Researcher: Which surface of the target does this binder cover?

Modeller: It lies across several strands and neighboring loops of SpoVG, a putative septation protein from Clostridia, and reaches the end of the chain. All structures and binding effects here are computed predictions, not experimental measurements.

Researcher: The target sequence is: MQITDIKIRKVFDEGPMRAVVSITFDNQFAVHDIKVIYANERYFIVMPSRKNPDGTYRDIAHPINAEFRAALQDAVMAKYHEESEKAEPAPATI

The starting design, a 64-residue minibinder with two helices, is: SMEEKILASLEERLSKGLVIYKKSAKRVAAMPGGDSTEMNHFLDLYDELRSIKKKIDFYRKLLQ

In silico complex, binder last:
């Protein structure tokens, strides 16, 4: 399973959510609403999820092993930093 | 005044909420690929605190 496209859909310049991302796999399957999060001086991604009636959340789509999770995060972060290199985003502070 | 009491209540809520927010930020940053409930609750908390901050700014200007 190969990542064949990464599209930065939206960029935010304040708060912990910094981008909304779409990924295409094998030129055949797309996952939308992946989020780039900045918290505690770290970037990471959150998969699309749905809120359950009890207030918990469940991923709609997610990597099932740590190796692919790491590859997915590295690819998204590389694309995000490439497109946002013109200026450092503000810290995620209130 | 009522406005001064509202402002004091908002300031207390923001102060307490910021402690919780900083702890939540540390938890979610320590869990790469972790619990999506924790991740989304962290984002919800940010939105709540930003809303409180906007109300505080409004009442501070009103009371000048």
């Amino acid at each position: 399973m190969q990542i064949t496209d990464i599209k930065i859909r939206k960029v935010f310049d304040e708060g912990p959510m910094r981008a909304v991302v779409s990924i295409t796999f094998d030129n055949q399957f797309a996952v939308h609403d992946i989020k780039v999060i900045y918290a505690n001086e770290r970037y990471f991604i959150v998969m699309p999820s749905r809120k359950n009636p009890d207030g918990t959340y469940r991923d709609i789509a997610h990597p099932i092993n740590a190796e692919f999770r790491a590859a997915l995060q590295d690819a998204v972060m590389a694309k995000y930093h490439e497109e946002s290199e013109k200026a450092e985003p503000a810290p995620a502070t209130i | 005044s009522m406005e001064e009491k509202i402002l004091a209540s908002l300031e207390e809520r923001l102060s307490k909420g910021l402690v919780i927010y900083k702890k939540s930020a540390k938890r979610v940053a320590a869990m790469p690929g972790g619990d999506s409930t924790e991740m989304n609750h962290f984002l919800d908390l940010y939105d709540e605190l930003r809303s409180i901050k906007k109300k505080i700014d409004f009442y501070r200007k009103l009371l000048q």

What does G33D+Y46V+K53Y do?

Modeller: The variant is predicted to bind worse and is set aside. Binder Tyr46, in the second helix, originally rests against target Gly15, Pro16 and Ile94, while binder Gly33 and Lys53 only graze the target. Losing the broad aromatic ring may be the cost, but three replacements come together, and the variant cannot be placed reliably on the target.

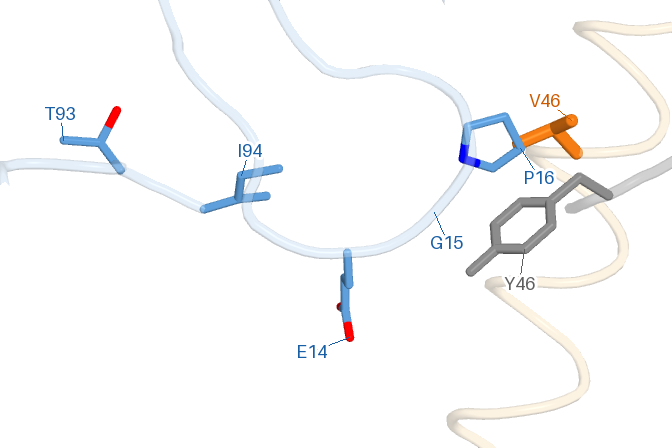
Y46V is shown near target Gly15, Pro16 and Ile94, with the old side chain gray, the new one orange and target residues blue. In every panel, a dashed line is a polar contact in that particular model; the text follows the consensus of the predictions, so the two can differ.

Researcher: What about Y21W, in the first helix?

Modeller: It is predicted to be tolerated, without a gain. Tryptophan settles against target Pro16 and Ala92, which tyrosine only brushes, and binder Lys53 now meets target Ile94. The extra contact brings no evident benefit, so the starting design stays.

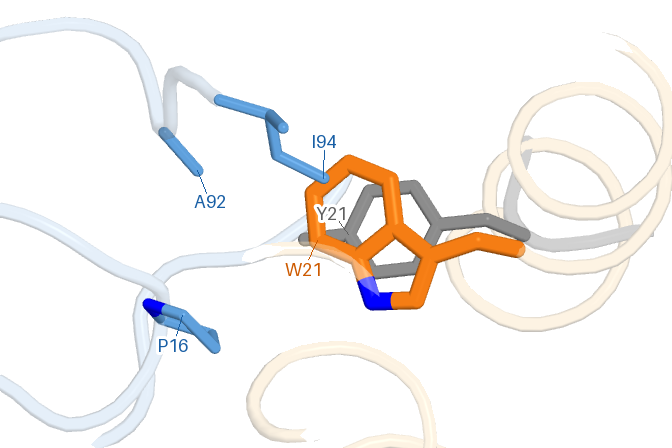
Y21W is shown with target Pro16, Ala92 and Ile94.

Researcher: And M39I, in the second helix?

Modeller: The modelled interface improves greatly, making this the best design so far. Both side chains lie against target Phe44 and Val46, and binder Ala29 loses its contact with target Asn40, so the contacts alone do not explain the gain. Perhaps the stiffer, branched isoleucine gives up less freedom on fitting this hydrophobic strand surface.

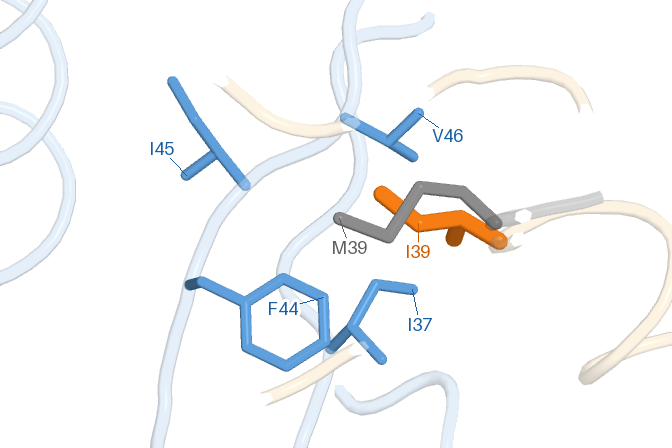
M39I is shown with target Ile37, Phe44 and Val46.

Researcher: Building on that, how does S36P+I39V+D44E fare?

Modeller: It comes out ahead in the prediction, and all three replacements are carried forward. Binder Pro36 trades serine's hydrogen bond to target Asp59 for packing along Tyr57, Arg58 and Asp59; proline often suits the start of a helix. The longer binder Glu44 hydrogen-bonds to target Tyr57, which aspartate scarcely reaches in the preceding design. Binder Val39 keeps target Val46 but loses Phe44. No single replacement can take the credit.

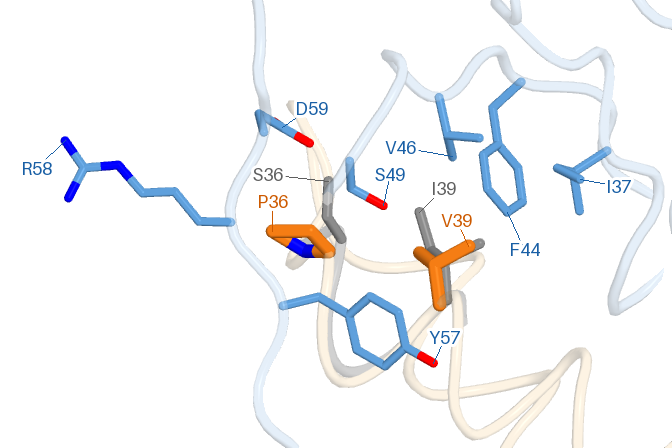
S36P+I39V is shown with target Phe44, Val46, Tyr57, Arg58 and Asp59.

Researcher: What happens with K26Y+E44M+R50K?

Modeller: The calculation strongly disfavors it, and it is dropped. Beforehand, binder Lys26 leans on target Asn40, binder Glu44 bonds to target Tyr57, and binder Arg50 forms a salt bridge with target Glu14. The variant has no dependable bound arrangement. Methionine cannot reproduce glutamate's hydrogen bond, and lysine has less reach than arginine, so lost polar pairing is a plausible cause.

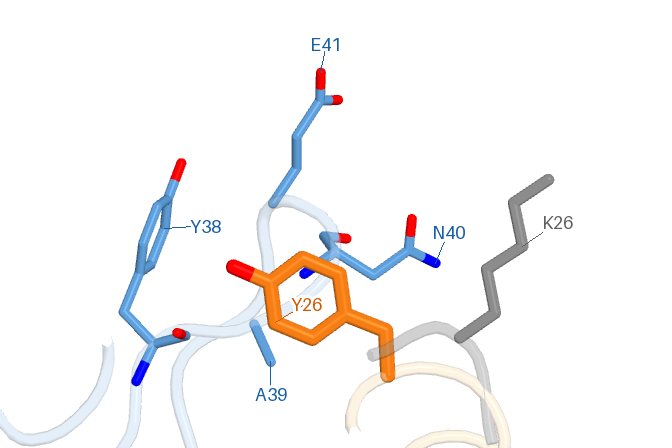
K26Y is shown near target Ala39, Asn40 and Glu41, with the variant laid onto the earlier design's pose.

Researcher: How about F42Y+L43M?

Modeller: Predicted binding is about the same, and neither is kept. Binder Tyr42 retains target Pro16 and Ala39, adds Ile37, and hydrogen-bonds to the backbone of target Tyr38. Binder Met43 keeps target Pro16 but exchanges Ile37 for Lys35. The new bond may only repay the cost of taking a hydroxyl out of water.

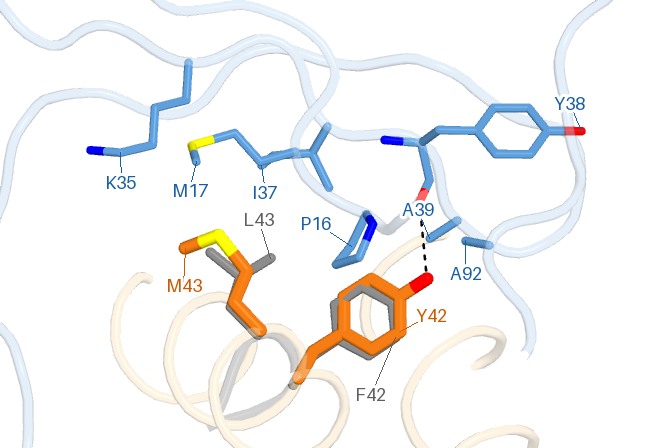
F42Y+L43M is shown with target Pro16, Lys35, Ile37, Tyr38 and Ala39.

Researcher: What does T37V do?

Modeller: The modelled interface deteriorates, so threonine stays. Binder Thr37 sits against target Thr56 and hydrogen-bonds to the backbone of target Tyr57. Valine has a similar shape and touches Tyr57, but lacks the hydroxyl for that bond. Binder Pro36 also loses target Arg58 and Asp59, and binder His41 its bond to target Gly55, suggesting that the hydroxyl holds this stretch in place.

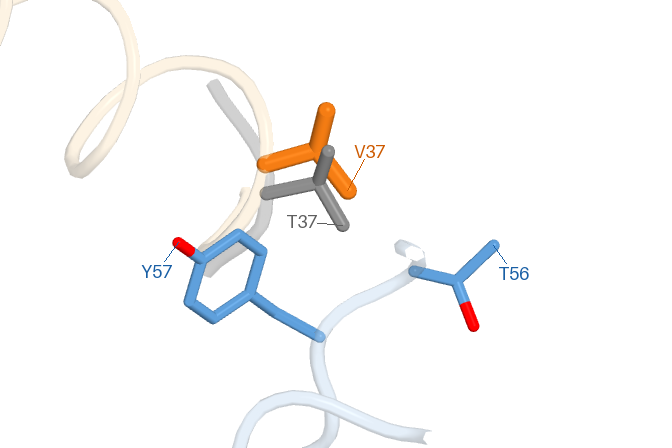
T37V is shown with target Thr56 and Tyr57.

Researcher: And P32M+V39M?

Modeller: The pair is predicted to be advantageous and gives the best design so far. In the binder's loop, Met32 reaches target Phe44, whereas proline has no lasting contact. Binder Met39 spans target Ile37, Phe44 and Val46, where valine meets only Val46. Fuller coverage of this hydrophobic patch probably outweighs losses elsewhere, including binder His41's bond to target Gly55.

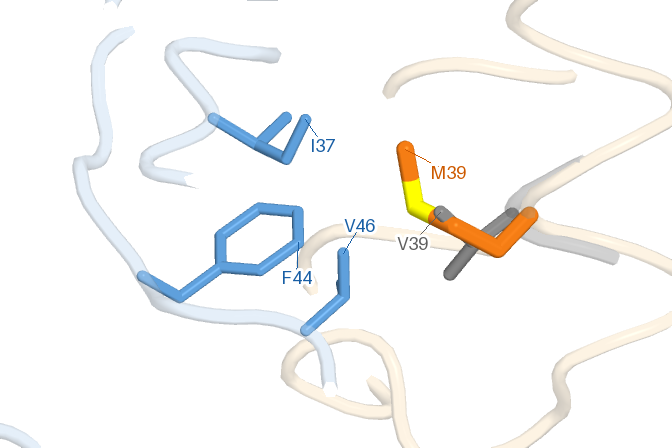
V39M is shown with target Ile37, Phe44 and Val46.

Researcher: From there, what about A29M+P36V+F42I?

Modeller: It falls far behind in the prediction and is discarded. Binder Phe42 lies on target Pro16 and Ala39, while isoleucine finds no stable partner. Binder Val36 keeps proline's partners. Binder Met29 presses on target Ala39, Asn40 and Phe44, which alanine only skims, and binder Met32 loses Phe44. The missing ring is a likely cause, though crowding at position 29 or losing proline could contribute.

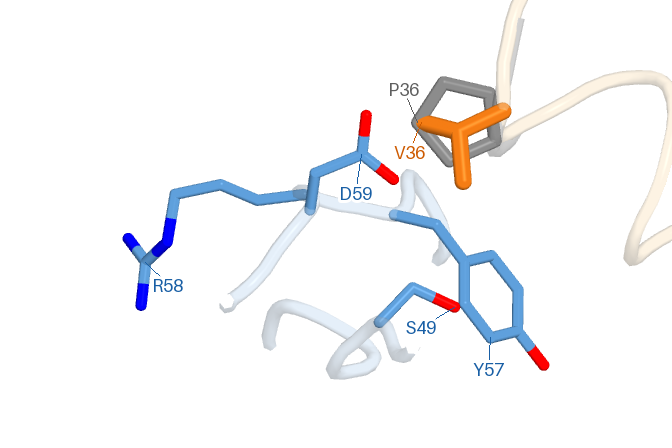
P36V is shown with target Tyr57, Arg58 and Asp59.

Researcher: How does T37V fare in this background?

Modeller: It is again predicted to be damaging and is not kept. Packing on target Tyr57 replaces the backbone hydrogen bond and the Thr56 contact, and binder Pro36 loses target Asp59. The same result in two backgrounds strengthens the case for the hydroxyl.

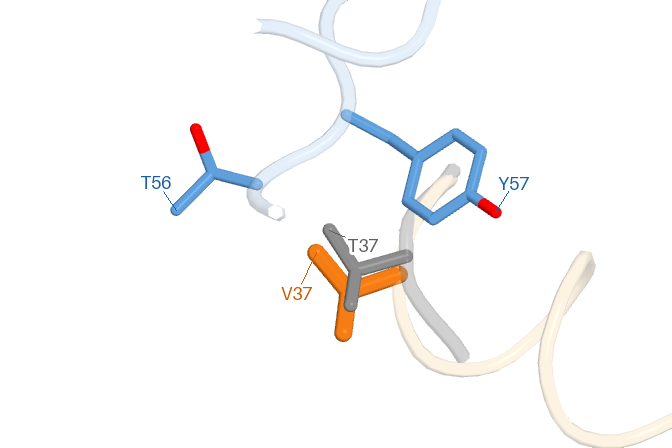
T37V is shown beside target Thr56 and Tyr57.

Researcher: What about P36T+F42Y?

Modeller: It comes out level in the prediction, so nothing changes. Binder Thr36 keeps proline's partners and adds a hydrogen bond to target Asp59. Binder Tyr42 covers target Pro16 and Ala39 as phenylalanine does, consistent with either ring serving. New bonds from binder Ala29 to target Arg42 and binder His41 to target Gly55 bring no net gain.

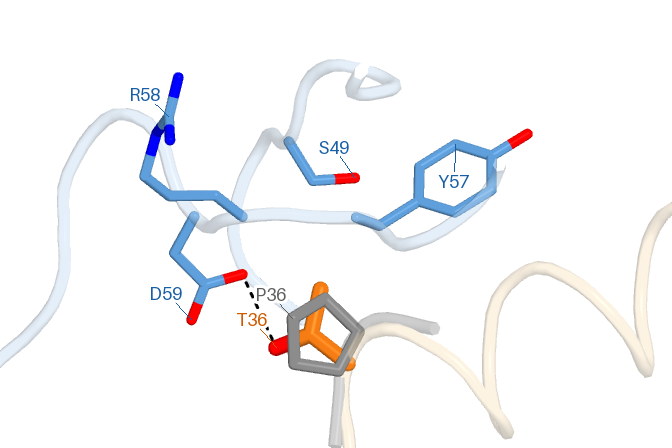
P36T is shown with target Tyr57, Arg58 and Asp59.

Researcher: And A29Y+M39V?

Modeller: This variant is disfavored by the calculation and left behind. Binder Tyr29 makes fuller contact than alanine with target Asn40, Arg42 and Phe44, but binder Lys26 loses target Asn40. Binder Val39 gives up target Ile37 and Phe44, keeping only Val46. Either bulk at 29 or thinner packing at 39 could be responsible.

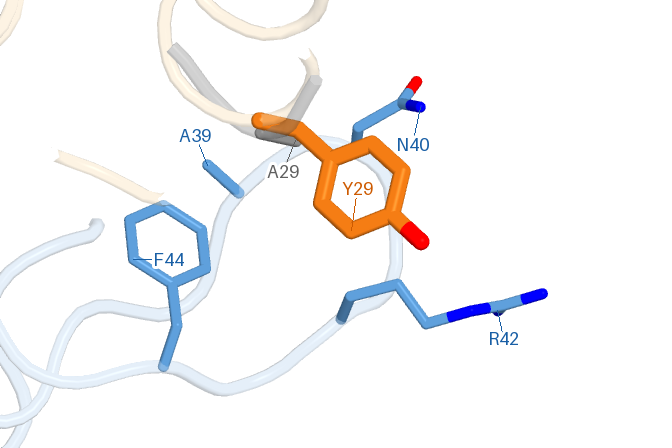
A29Y is shown with target Ala39, Asn40, Arg42 and Phe44.

Researcher: What does A25S+M32G do?

Modeller: The modelled interface is about as good as before, and the pair is not adopted. Binder Ser25 hydrogen-bonds to the backbone of target Asn40, a residue alanine hardly reaches. Binder Gly32 gives up methionine's packing on target Phe44 for glancing contacts. The effects may cancel, or both may be small.

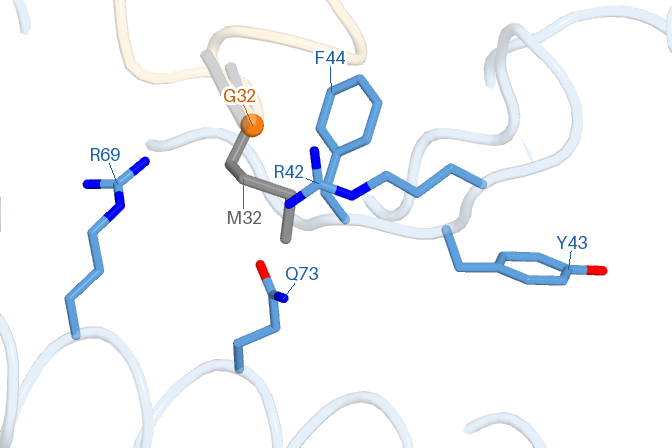
M32G is shown with target Arg42, Phe44 and Arg69.

Researcher: How about D57I?

Modeller: Predicted binding is essentially unchanged, and aspartate stays. Binder position 57 lies far along the second helix, where neither side chain makes persistent contact with the target, which probably explains the indifference.

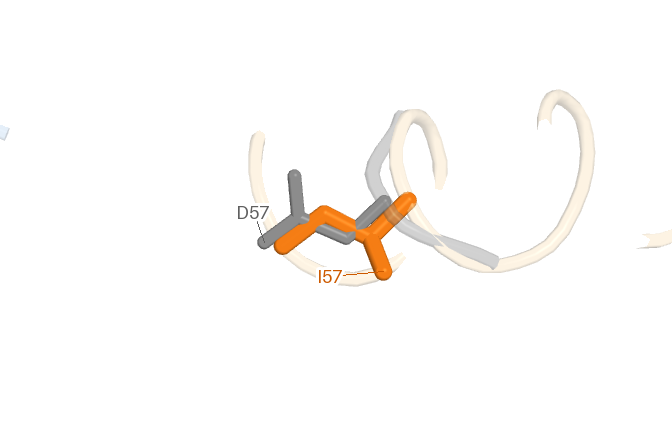
D57I is shown with no target residue near enough to draw.

Researcher: And Y21V?

Modeller: It is predicted to bind worse, so tyrosine remains. Binder Tyr21 only brushes target Pro16, and valine loses even that. So light a contact hardly explains the result. Since tryptophan is tolerated here, a large ring may shield the interface edge or support the binder's fold.

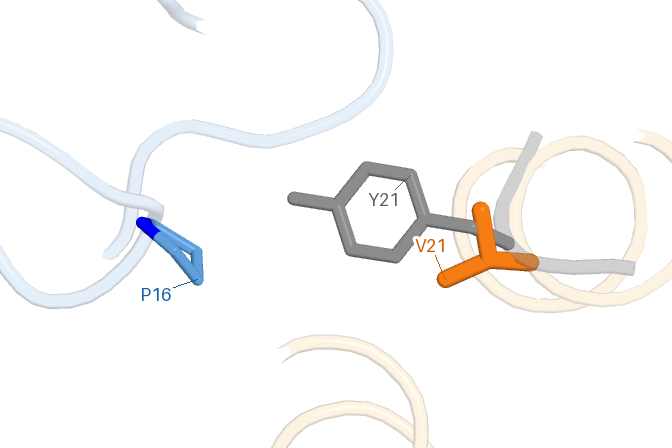
Y21V is shown with target Pro16.

Researcher: What about M32G alone?

Modeller: It is predicted to be tolerated, with no advantage, and is not kept. Packing on target Phe44 gives way to a hydrogen bond from the binder's backbone to target Arg69. Met32 thus seems dispensable, hinting that V39M mattered more in the earlier pair, although removing proline might also have helped.

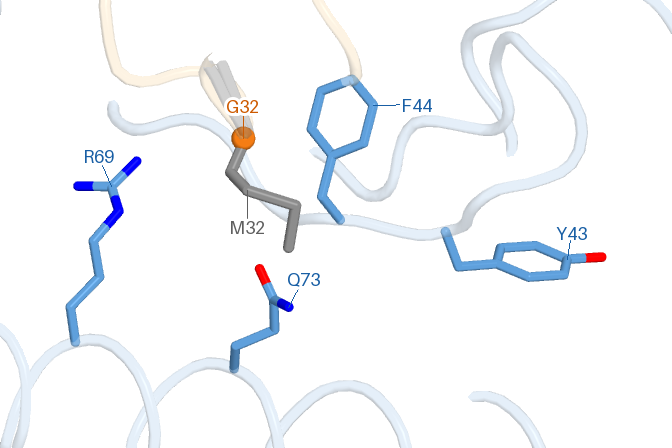
M32G is shown with target Tyr43, Phe44, Arg69 and Gln73.

Researcher: Which design is best overall?

Modeller: The one carrying P32M+S36P+D44E, with position 39 back at methionine. It is predicted to bind far better than the start, with a confidently modelled interface.

Its sequence is: SMEEKILASLEERLSKGLVIYKKSAKRVAAMMGGDPTEMNHFLELYDELRSIKKKIDFYRKLLQ

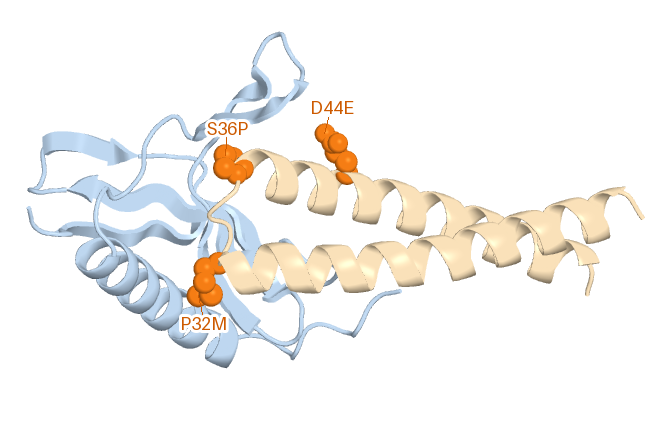
The whole final complex is shown with the target pale blue, the binder pale orange and the side chains that differ from the start as orange spheres.

Researcher: What does this target want from a binder?

Modeller: The predictions favor hydrophobic packing flanked by polar anchors, mostly from the second helix. Binder position 39 wants a hydrophobic side chain reaching both target Phe44 and Val46. Methionine serves, and isoleucine comes out far ahead in the only direct comparison. Aromatic rings at binder positions 42 and 46 appear to suit the surface around target Pro16, though that evidence comes from combined replacements.

Along the strand bearing target Tyr57, the predictions favor binder Thr37 with its backbone hydrogen bond, together with Pro36 and Glu44. Binder Asn40 bonds to target Ser49 and binder Arg50 pairs with target Glu14, though neither contribution is isolated.

They argue against valine at binder position 37 or 21 and, less certainly, against bulk at 29 or replacing Lys26, Glu44 and Arg50 together. Extra contacts alone often leave predicted binding unchanged.